# Mutating a nanobody against an O-methyltransferase domain-containing protein

The target was an O-methyltransferase domain-containing protein from Nitrososphaerota.

Target sequence: MLAALKTNKPVSAEEGGGAETIFDQAKSKEKIEEIKKFTHSMHGVSIGPAMALAESFDFSKYRKMVDIGGGSGVYCIEVVKRNPNISAVVLDLEPVCKVAQEYIGKFNLQDKIQTTPLDFWKEPLPSGYDVAFLSHILHDYDQDKDTFLLKKICNGLNNDGVVLISEWLINDEKTGPPPSALMGLNMIVESYGGRNYSFAEISKMLKIAGFKRIEKRPLATPAELIVGYKS

Starting nanobody, numbered sequentially along the chain: QVQLVESGGGLVRPGGSLRLSCAASGSISDINGVGWYRQAPGKQRELVARIFKLGLWIYADSVKGRFTISRDNAKNAVYLQMNSLKPEDTAVYYCNARQSLDSGWYYWGQGTQVTVSS

Backbone model:
């Protein structure tokens, strides 16, 4: 009853107040530290692809970008560094957002890049952005969940907005070899029941979600960029 | 710490309008998400609208197109313009501020009653 006054929504009181043993709190801290450690390690491997995105995609007509599952914020940082008209938001879980704040601070980009702690499976996705970016998010889930997420993104995009998806794609025949650089990420993907998609599979989900024109471009081998235009 | 005080509730006929105001006792410029929840009798509290520091927003589907949230950082205030009110909008409306840092830091107002008579 009283704990509900300190929560984000009616159900979140349970997260802070469940069986509140010292043991349960210690396990939560260990999980949080594992998430932070993973986020730091992913920062390093993402610098190259982030620089490639910032240099190769024309952001000149866009003003506001959201990185959905944005990790350490490396993509937002590299895009904003090269595109001064862009403001950006890292959308991720709270411990991840804390790591992102560290990196954003190192580049003095706090006025242009914000973090928003949010579980986009449990909470509504924000609206009002011109660019939505997803890096290695779709391969974590099945097609129904991914399509649902892409619908939320399409609904939240401003008119003339775009979704940008960075993934390690398989060919449409599903016979292409996985890149060797994915070995550590494969364990994480297998743990969540996801898999790599073909361009055709992602295109189908994007069309169902309401995107009108869909393109594939090179990015930073082995990563490729899929571009979905809302109009 | 931030204290939130709501005003602007009242009785209105279906199709009417109300404007809710939420005055903050401290600066809201560092608070990422500020918004409105509502709770009807016997129901759970639900999100109505939220506005974020960089101008992103959320509306519940039931109010989209009818309600507009706005934020004035210079006045430390948040507003909810409610148009085309329906009887199902009857509830206590709460202002809420979500801290951008650690979980569990949420500030709630005391609530203001909105009643739409059928």
């Amino acid at each position: 009853m009283l704990a509900a006054l300190k929560t984000n929504k009616p159900v979140s009181a349970e997260e802070g107040g469940g069986a509140e043993t010292i043991f349960d709190q210690a396990k939560s801290k260990e999980k949080i530290e594992e998430i932070k450690k993973f986020t730091h390690s992913m920062h390093g491997v993402s610098i190259g692809p982030a620089m490639a995105l910032a240099e190769s995609f024309d952001f000149s007509k866009y003003r506001k970008m959201v990185d959905i599952g944005g990790g350490s914020g490396v993509y937002c940082i590299e895009v904003v560094k090269r595109n001064p008209n862009i403001s950006a938001v890292v959308l991720d879980l709270e411990p991840v957002c804390k790591v992102a704040q560290e990196y954003i601070g190192k580049f003095n980009l706090q006025d242009k890049i914000q973090t928003t702690p949010l579980d986009f499976w449990k909470e509504p996705l924000p609206s009002g952005y011109d660019v939505a970016f997803l890096s290695h998010i779709l391969h974590d889930y099945d097609q129904d969940k991914d399509t649902f997420l892409l619908k939320k993104i399409c609904n939240g995009l401003n008119n003339d907005g775009v979704v940008l998806i960075s993934e390690w794609l398989i060919n449409d025949e599903k016979t292409g070899p996985p890149p060797s650089a994915l070995m550590g990420l494969n364990m994480i993907v297998e743990s969540y029941g996801g898999r790599n998609y073909s361009f055709a599979e992602i295109s189908k989900m994007l069309k169902i979600a309401g995107f009108k024109r869909i393109e594939k471009r090179p990015l930073a081998t082995p990563a490729e960029l899929i571009v979905g235009y809302k109009s | 710490q931030v204290q939130l005080v709501e005003s602007g509730g009242g009785l209105v006929r279906p199709g009417g309008s109300l404007r809710l105001s939420c005055a903050a006792s401290g600066s809201i410029s560092d608070i990422n998400g500020v918004g409105w929840y509502r709770q009807a009798p016997g129901k759970q509290r639900e999100l109505v609208a939220r506005i974020f520091k960089l101008g992103l927003w959320i509306y519940a589907d039931s109010v989209k197109g009818r309600f507009t949230i706005s934020r004035d950082n210079a006045k430390n205030a948040v507003y909810l313009q409610m148009n085309s009110l329906k009887p199902e909008d009857t509830a206590v409306y709460y202002c809420n501020a979500r801290q951008s840092l650690d979980s569990g830091w949420y500030y709630w107002g005391q609530g203001t009653q909105v009643t739409v008579s059928s």

All structures and binding outcomes here were computed, and none was measured.

## 1. Variant I58M

The binder with I58M was predicted to bind less avidly than the starting design, which remained the current lead. In CDR2, methionine lay against target P124, L125 and P126, as isoleucine had. However, the pose shifted, separating binder L54 from target V89 and binder L56 from target K64, so the cost may have arisen elsewhere in the loop.

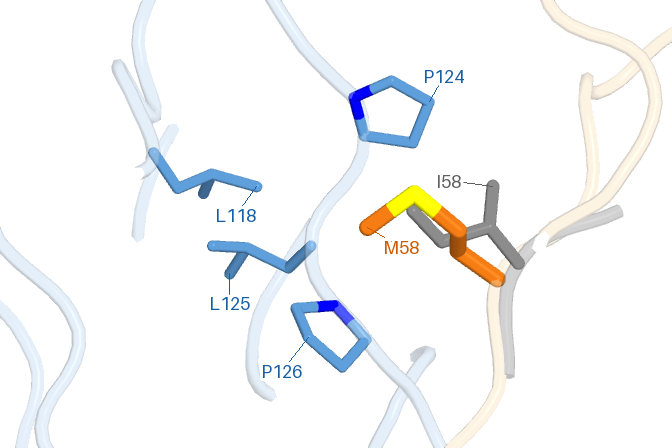
I58M, with the old side chain gray, the new one orange, and target L118, P124, L125 and P126 blue. Throughout, dashed lines are the polar contacts of just the one model drawn; only those that persist from model to model count as bonds in the text.

## 2. Variant S100Q

When S100Q was introduced, predicted binding was essentially unchanged, and the mutation was not kept. The CDR3 serine had grazed target Q101 and P117. Glutamine, although longer, only brushed target Q101, Q114 and T115, exchanging one marginal set of contacts for another.

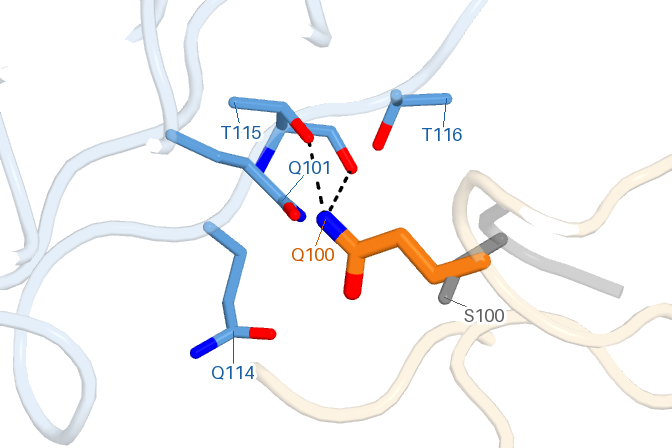
S100Q beside target Q101, Q114, T115 and T116.

## 3. Variant R98V

As a result of R98V, much of the predicted affinity was lost, and the current lead stood. This CDR3 arginine had only skimmed target P117, yet with valine the binder could not be placed reliably. So faint a contact did not explain so large a loss.

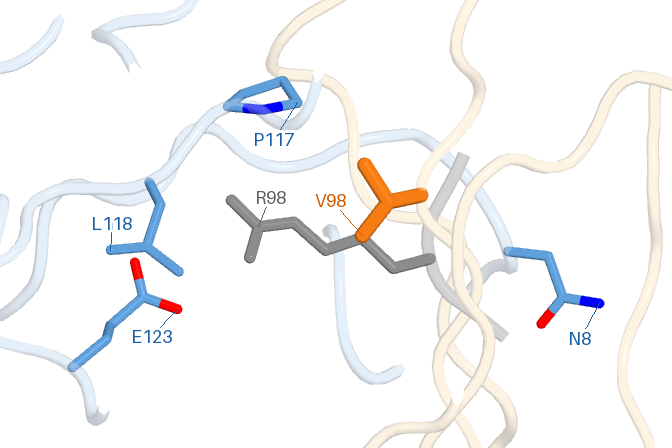
R98V with target N8, P117, L118 and E123.

## 4. Variant R98Q, S100T, S103E, Y106H

Introducing R98Q, S100T, S103E and Y106H left predicted affinity about level, and none was retained. Binder T100 settled against target P117, whereas binder E103 lacked the serine's hydrogen bonds to target E94, so gains and losses may have cancelled. Binder H106 made no lasting contact. Glutamine at position 98 still skimmed target P117, suggesting that arginine itself was dispensable in this combination.

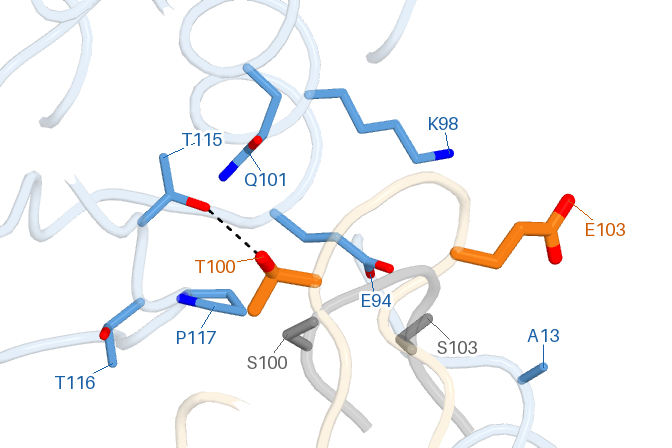
S100T and S103E among target residues including E94, K98, Q101 and P117.

## 5. Variant I31L, N32D, I58M, L101R

The binder with I31L, N32D, I58M and L101R was expected to bind more avidly and became the current lead. In a shifted pose, binder M58 reached target L118 alongside P124 and P126, a nonpolar patch suited to a flexible hydrophobic side chain. Binder L47 and R98 also came to rest on target P124 and P117, respectively.

In CDR1, N32D exchanged hydrogen bonds to target T115 and T116 for a backbone bond to target Q114. L101R gave up packing against target Q101, and binder position 31 still had no stable contact. No single mutation could be credited, and I58M alone had been unfavorable.

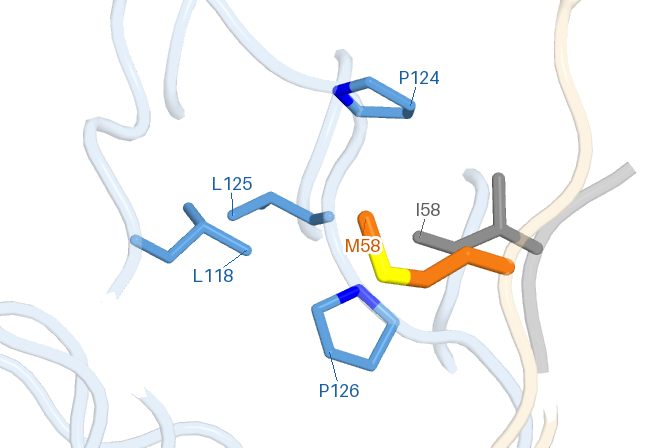
I58M beside target L118, P124, L125 and P126.

## 6. Variant Y59G

When Y59G was introduced into the current lead, modelled binding weakened, so tyrosine stayed. It had only brushed target P124, but without it the pose moved, parting binder L47 from target P124 and binder W57 from target G128. The ring may have braced CDR2 in a way that flexible glycine could not.

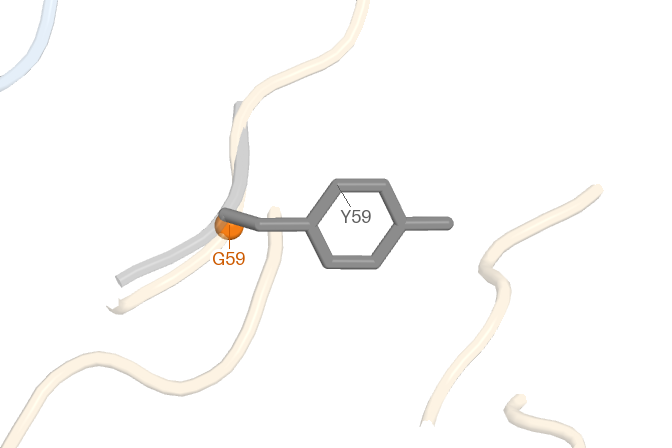
Y59G, with no target residue near enough to be drawn.

## 7. Variant K53R

As a result of K53R, predicted affinity was gained, and this variant became the current lead. Lysine had scarcely reached target Q114, whereas arginine hydrogen-bonded to the backbone of target Q110 and D111. Its guanidinium group offers several donors to backbone carbonyls, which probably outweighed the loss of a backbone hydrogen bond between binder L54 and target K64.

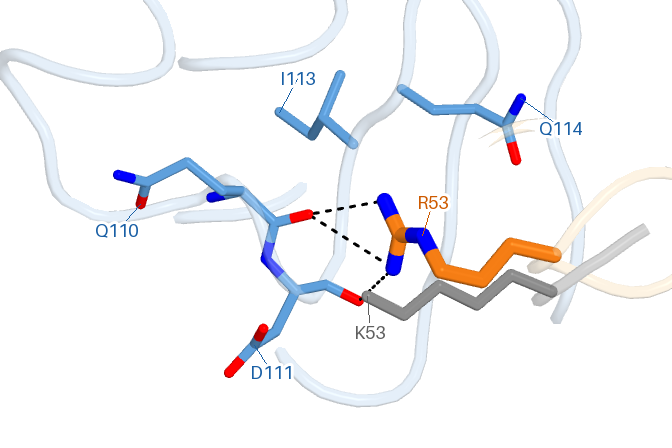
K53R beside target Q110, D111, I113 and Q114.

## 8. Variant F52L, R53F, W57D, W105Y

Introducing F52L, R53F, W57D and W105Y kept computed affinity about the same, leaving the current lead in place. Binder F53 replaced arginine's hydrogen bonds with packing against target A88, V89 and K112 through Q114. Binder D57 kept the backbone bond to target S127 but lost tryptophan's packing. Binder L52 preserved contact with target T116 and P126, and binder Y105 hydrogen-bonded to target K6. These exchanges apparently balanced.

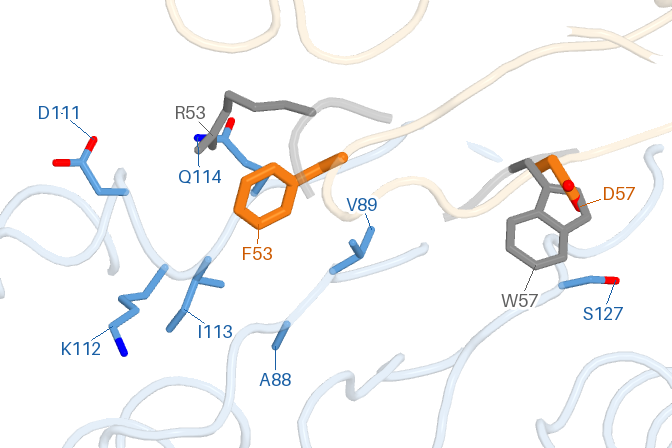
R53F and W57D with target residues including A88, V89, I113, Q114 and S127.

## 9. Variant L54I

The binder with L54I was predicted to bind more avidly and was adopted as the current lead. Leucine had contacted target S87, I113 and Q114. Isoleucine instead lay along target S87, A88 and V89, and its backbone hydrogen bond switched from target Q114 to K64. Branching nearer the backbone may have fitted this strand surface better.

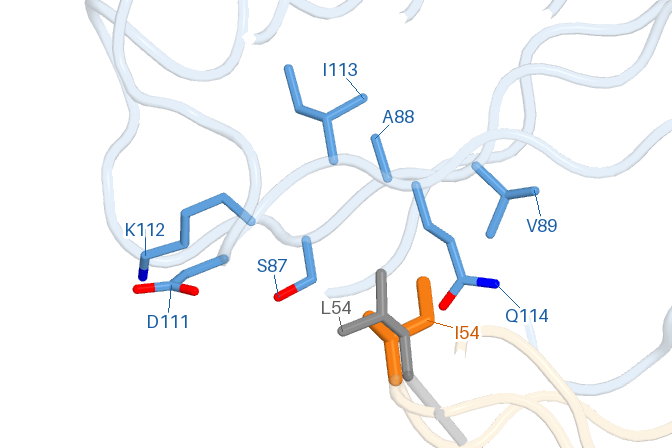
L54I beside target S87 through V89 and D111 through Q114.

## 10. Variant Y59F

When Y59F was introduced, computed binding was essentially unchanged, and the current lead stood. Both rings grazed target P124. Together with the glycine variant, this suggested that the ring mattered more than its hydroxyl.

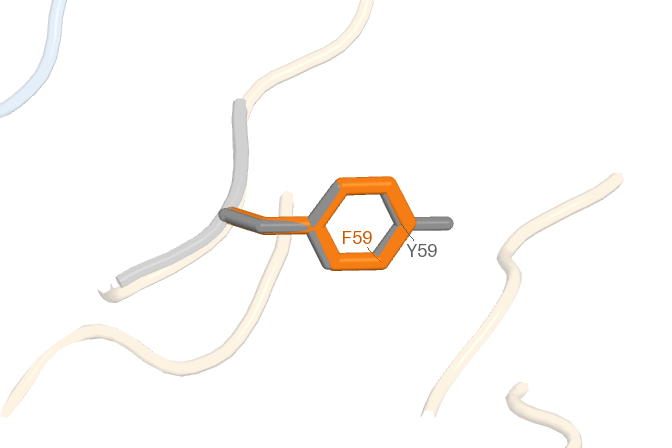
Y59F, with no target residue close enough to appear.

## 11. Variant G55A

As a result of G55A, predicted affinity fell, so glycine was retained. Either residue made only glancing contact with target K64, although binder S100 lost its packing against target Q101. The local contacts offered no explanation, but CDR2 may have needed backbone angles more accessible to glycine.

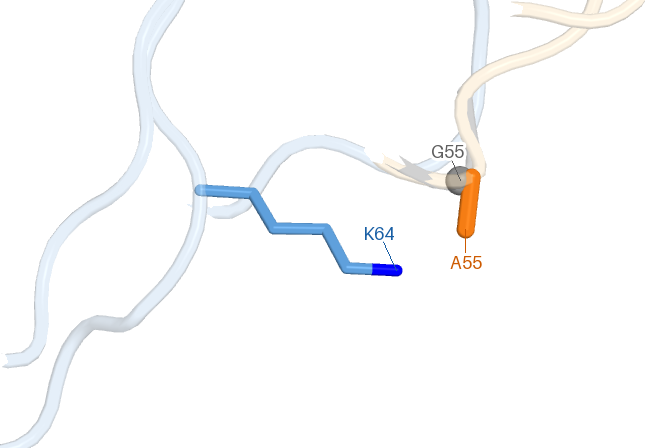
G55A beside target K64.

## 12. Variant D32E

Introducing D32E lowered the expected affinity, and the mutation was dropped. Glutamate reproduced aspartate's packing and backbone hydrogen bond with target Q114. Binder residues 52 to 54 gained contacts with that same glutamine, while binder S100 stopped packing against target Q101. The longer side chain may have disturbed the fit, although the contacts gave no clear cause.

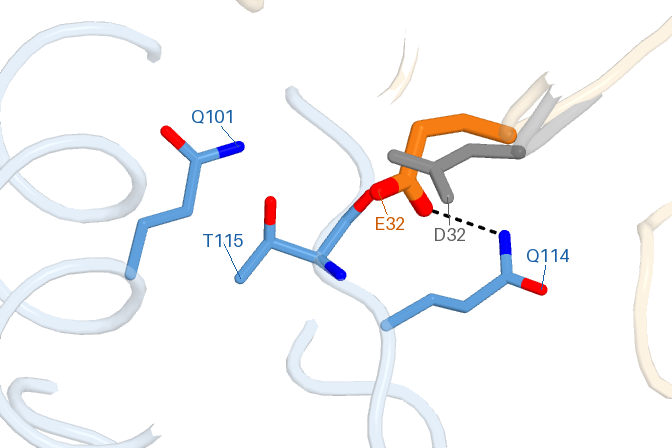
D32E with target Q101, Q114 and T115.

## 13. Variant W57H

The binder with W57H was expected to bind less avidly than the current lead and was set aside. Histidine kept the backbone bond and packing with target S127, but the smaller ring no longer covered target G128, and the pose shifted. Lost packing was probably only part of the reason, since aspartate had been tolerated here amid other mutations.

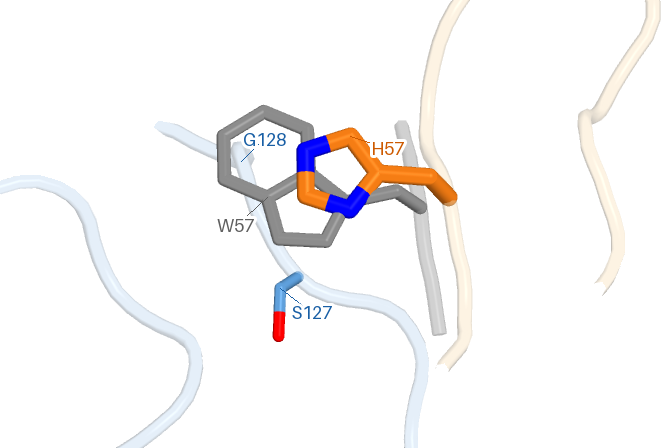
W57H beside target S127 and G128.

## 14. Variant G33S, W57L, W105Y, Y106D

When G33S, W57L, W105Y and Y106D were introduced, predicted binding hardly changed, and none was carried forward. Binder L57 lost tryptophan's packing but added backbone hydrogen bonding to target S127, possibly compensating. Binder S33 only brushed target Q114, and binder Y105 found no stable partner. Hydrogen bonds from binder Y106 to target E94 and binder R98 to target T115 disappeared without evident net cost.

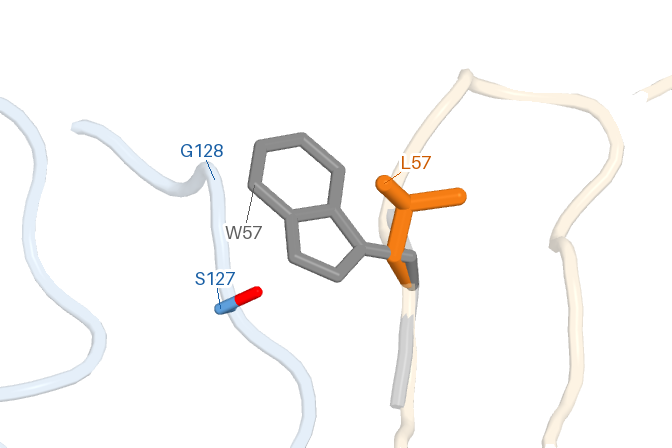
W57L beside target S127 and G128.

## 15. Variant G33S, R50K, F52S, I54P

As a result of G33S, R50K, F52S and I54P, modelled affinity declined, and the current lead remained. Binder S52 lacked phenylalanine's packing against target T116 and P126. Binder P54 kept the backbone bond to target K64 but no longer lay along target S87 through V89. Binder positions 33 and 50 made little or no contact, making lost hydrophobic packing a plausible cause, though not an isolated one.

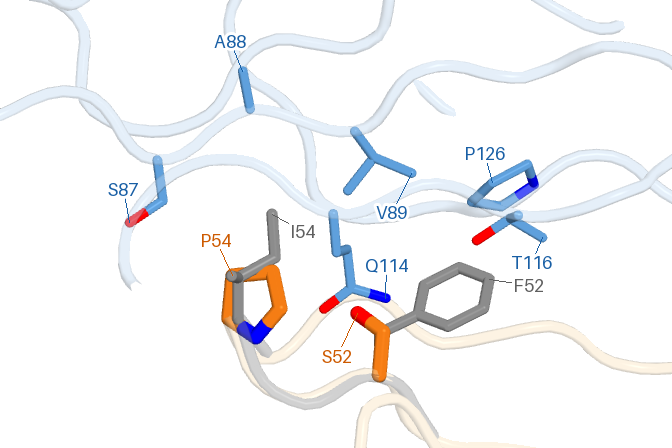
I54P and F52S with target S87, A88, V89, Q114, T116 and P126.

## 16. Variant D32S, W57S, S103E, Y106R

Introducing D32S, W57S, S103E and Y106R sharply lowered predicted affinity, and the variant was discarded. The new serines kept backbone hydrogen bonds but lost packing, against target Q114 for position 32 and target S127 and G128 for position 57. Binder E103 and R106 made no lasting contact, and the bond to target E94 vanished. As the pose shifted, binder I54 and R98 also lost hydrogen bonds to target K64 and T115, respectively. Despite new backbone bonds to target Q114, the losses probably accumulated.

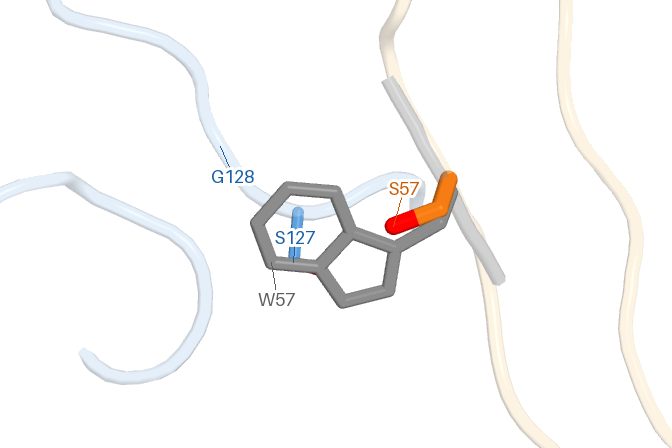
W57S beside target S127 and G128.

## The final design

Variant 9 was the best overall, carrying I31L, N32D, K53R, L54I, I58M and L101R. It was predicted to bind far better than the starting nanobody, with a confidently modelled interface.

Final sequence: QVQLVESGGGLVRPGGSLRLSCAASGSISDLDGVGWYRQAPGKQRELVARIFRIGLWMYADSVKGRFTISRDNAKNAVYLQMNSLKPEDTAVYYCNARQSRDSGWYYWGQGTQVTVSS

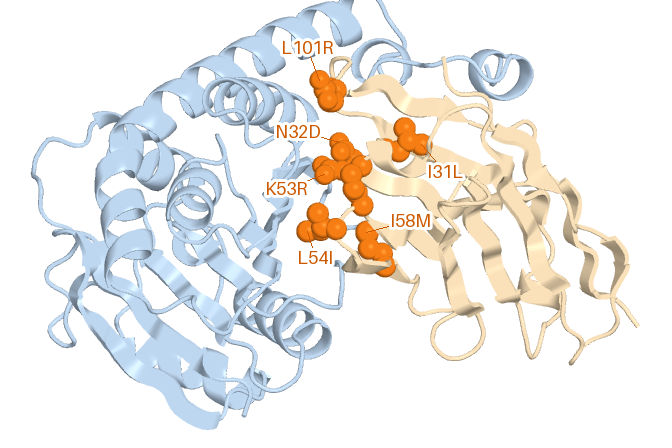
The final complex, with the target pale blue, the binder pale orange and side chains that differ from the start as orange spheres.

## What the predictions favored

CDR2 carried most of the interface. The predictions favored arginine at binder position 53, bonding to the backbone of target Q110 and D111, and isoleucine at 54, lying along target S87 through V89. Each was supported by a single mutation. Hydrophobic binder residues F52, L56 and M58 surrounded target P126, although methionine was favorable only as part of a combination. Binder W57 paired its backbone with target S127, and leucine or aspartate was tolerated there alongside other changes.

Outside CDR2, binder D32 engaged target Q114 and was preferred to the longer glutamate. Polar binder residues R98, S100 and Y106 hydrogen-bonded to target T115, Q101 and E94, respectively, though the bonds from R98 and Y106 appeared dispensable in one combination. Glycine at binder position 55 and an aromatic ring at 59 were favored despite minimal contact.

The predictions argued against valine at binder position 98 in particular, and against alanine at 55, histidine at 57 and glycine at 59. They also disfavored combinations that stripped packing from positions 52 and 54, or 32 and 57, even where backbone hydrogen bonds survived.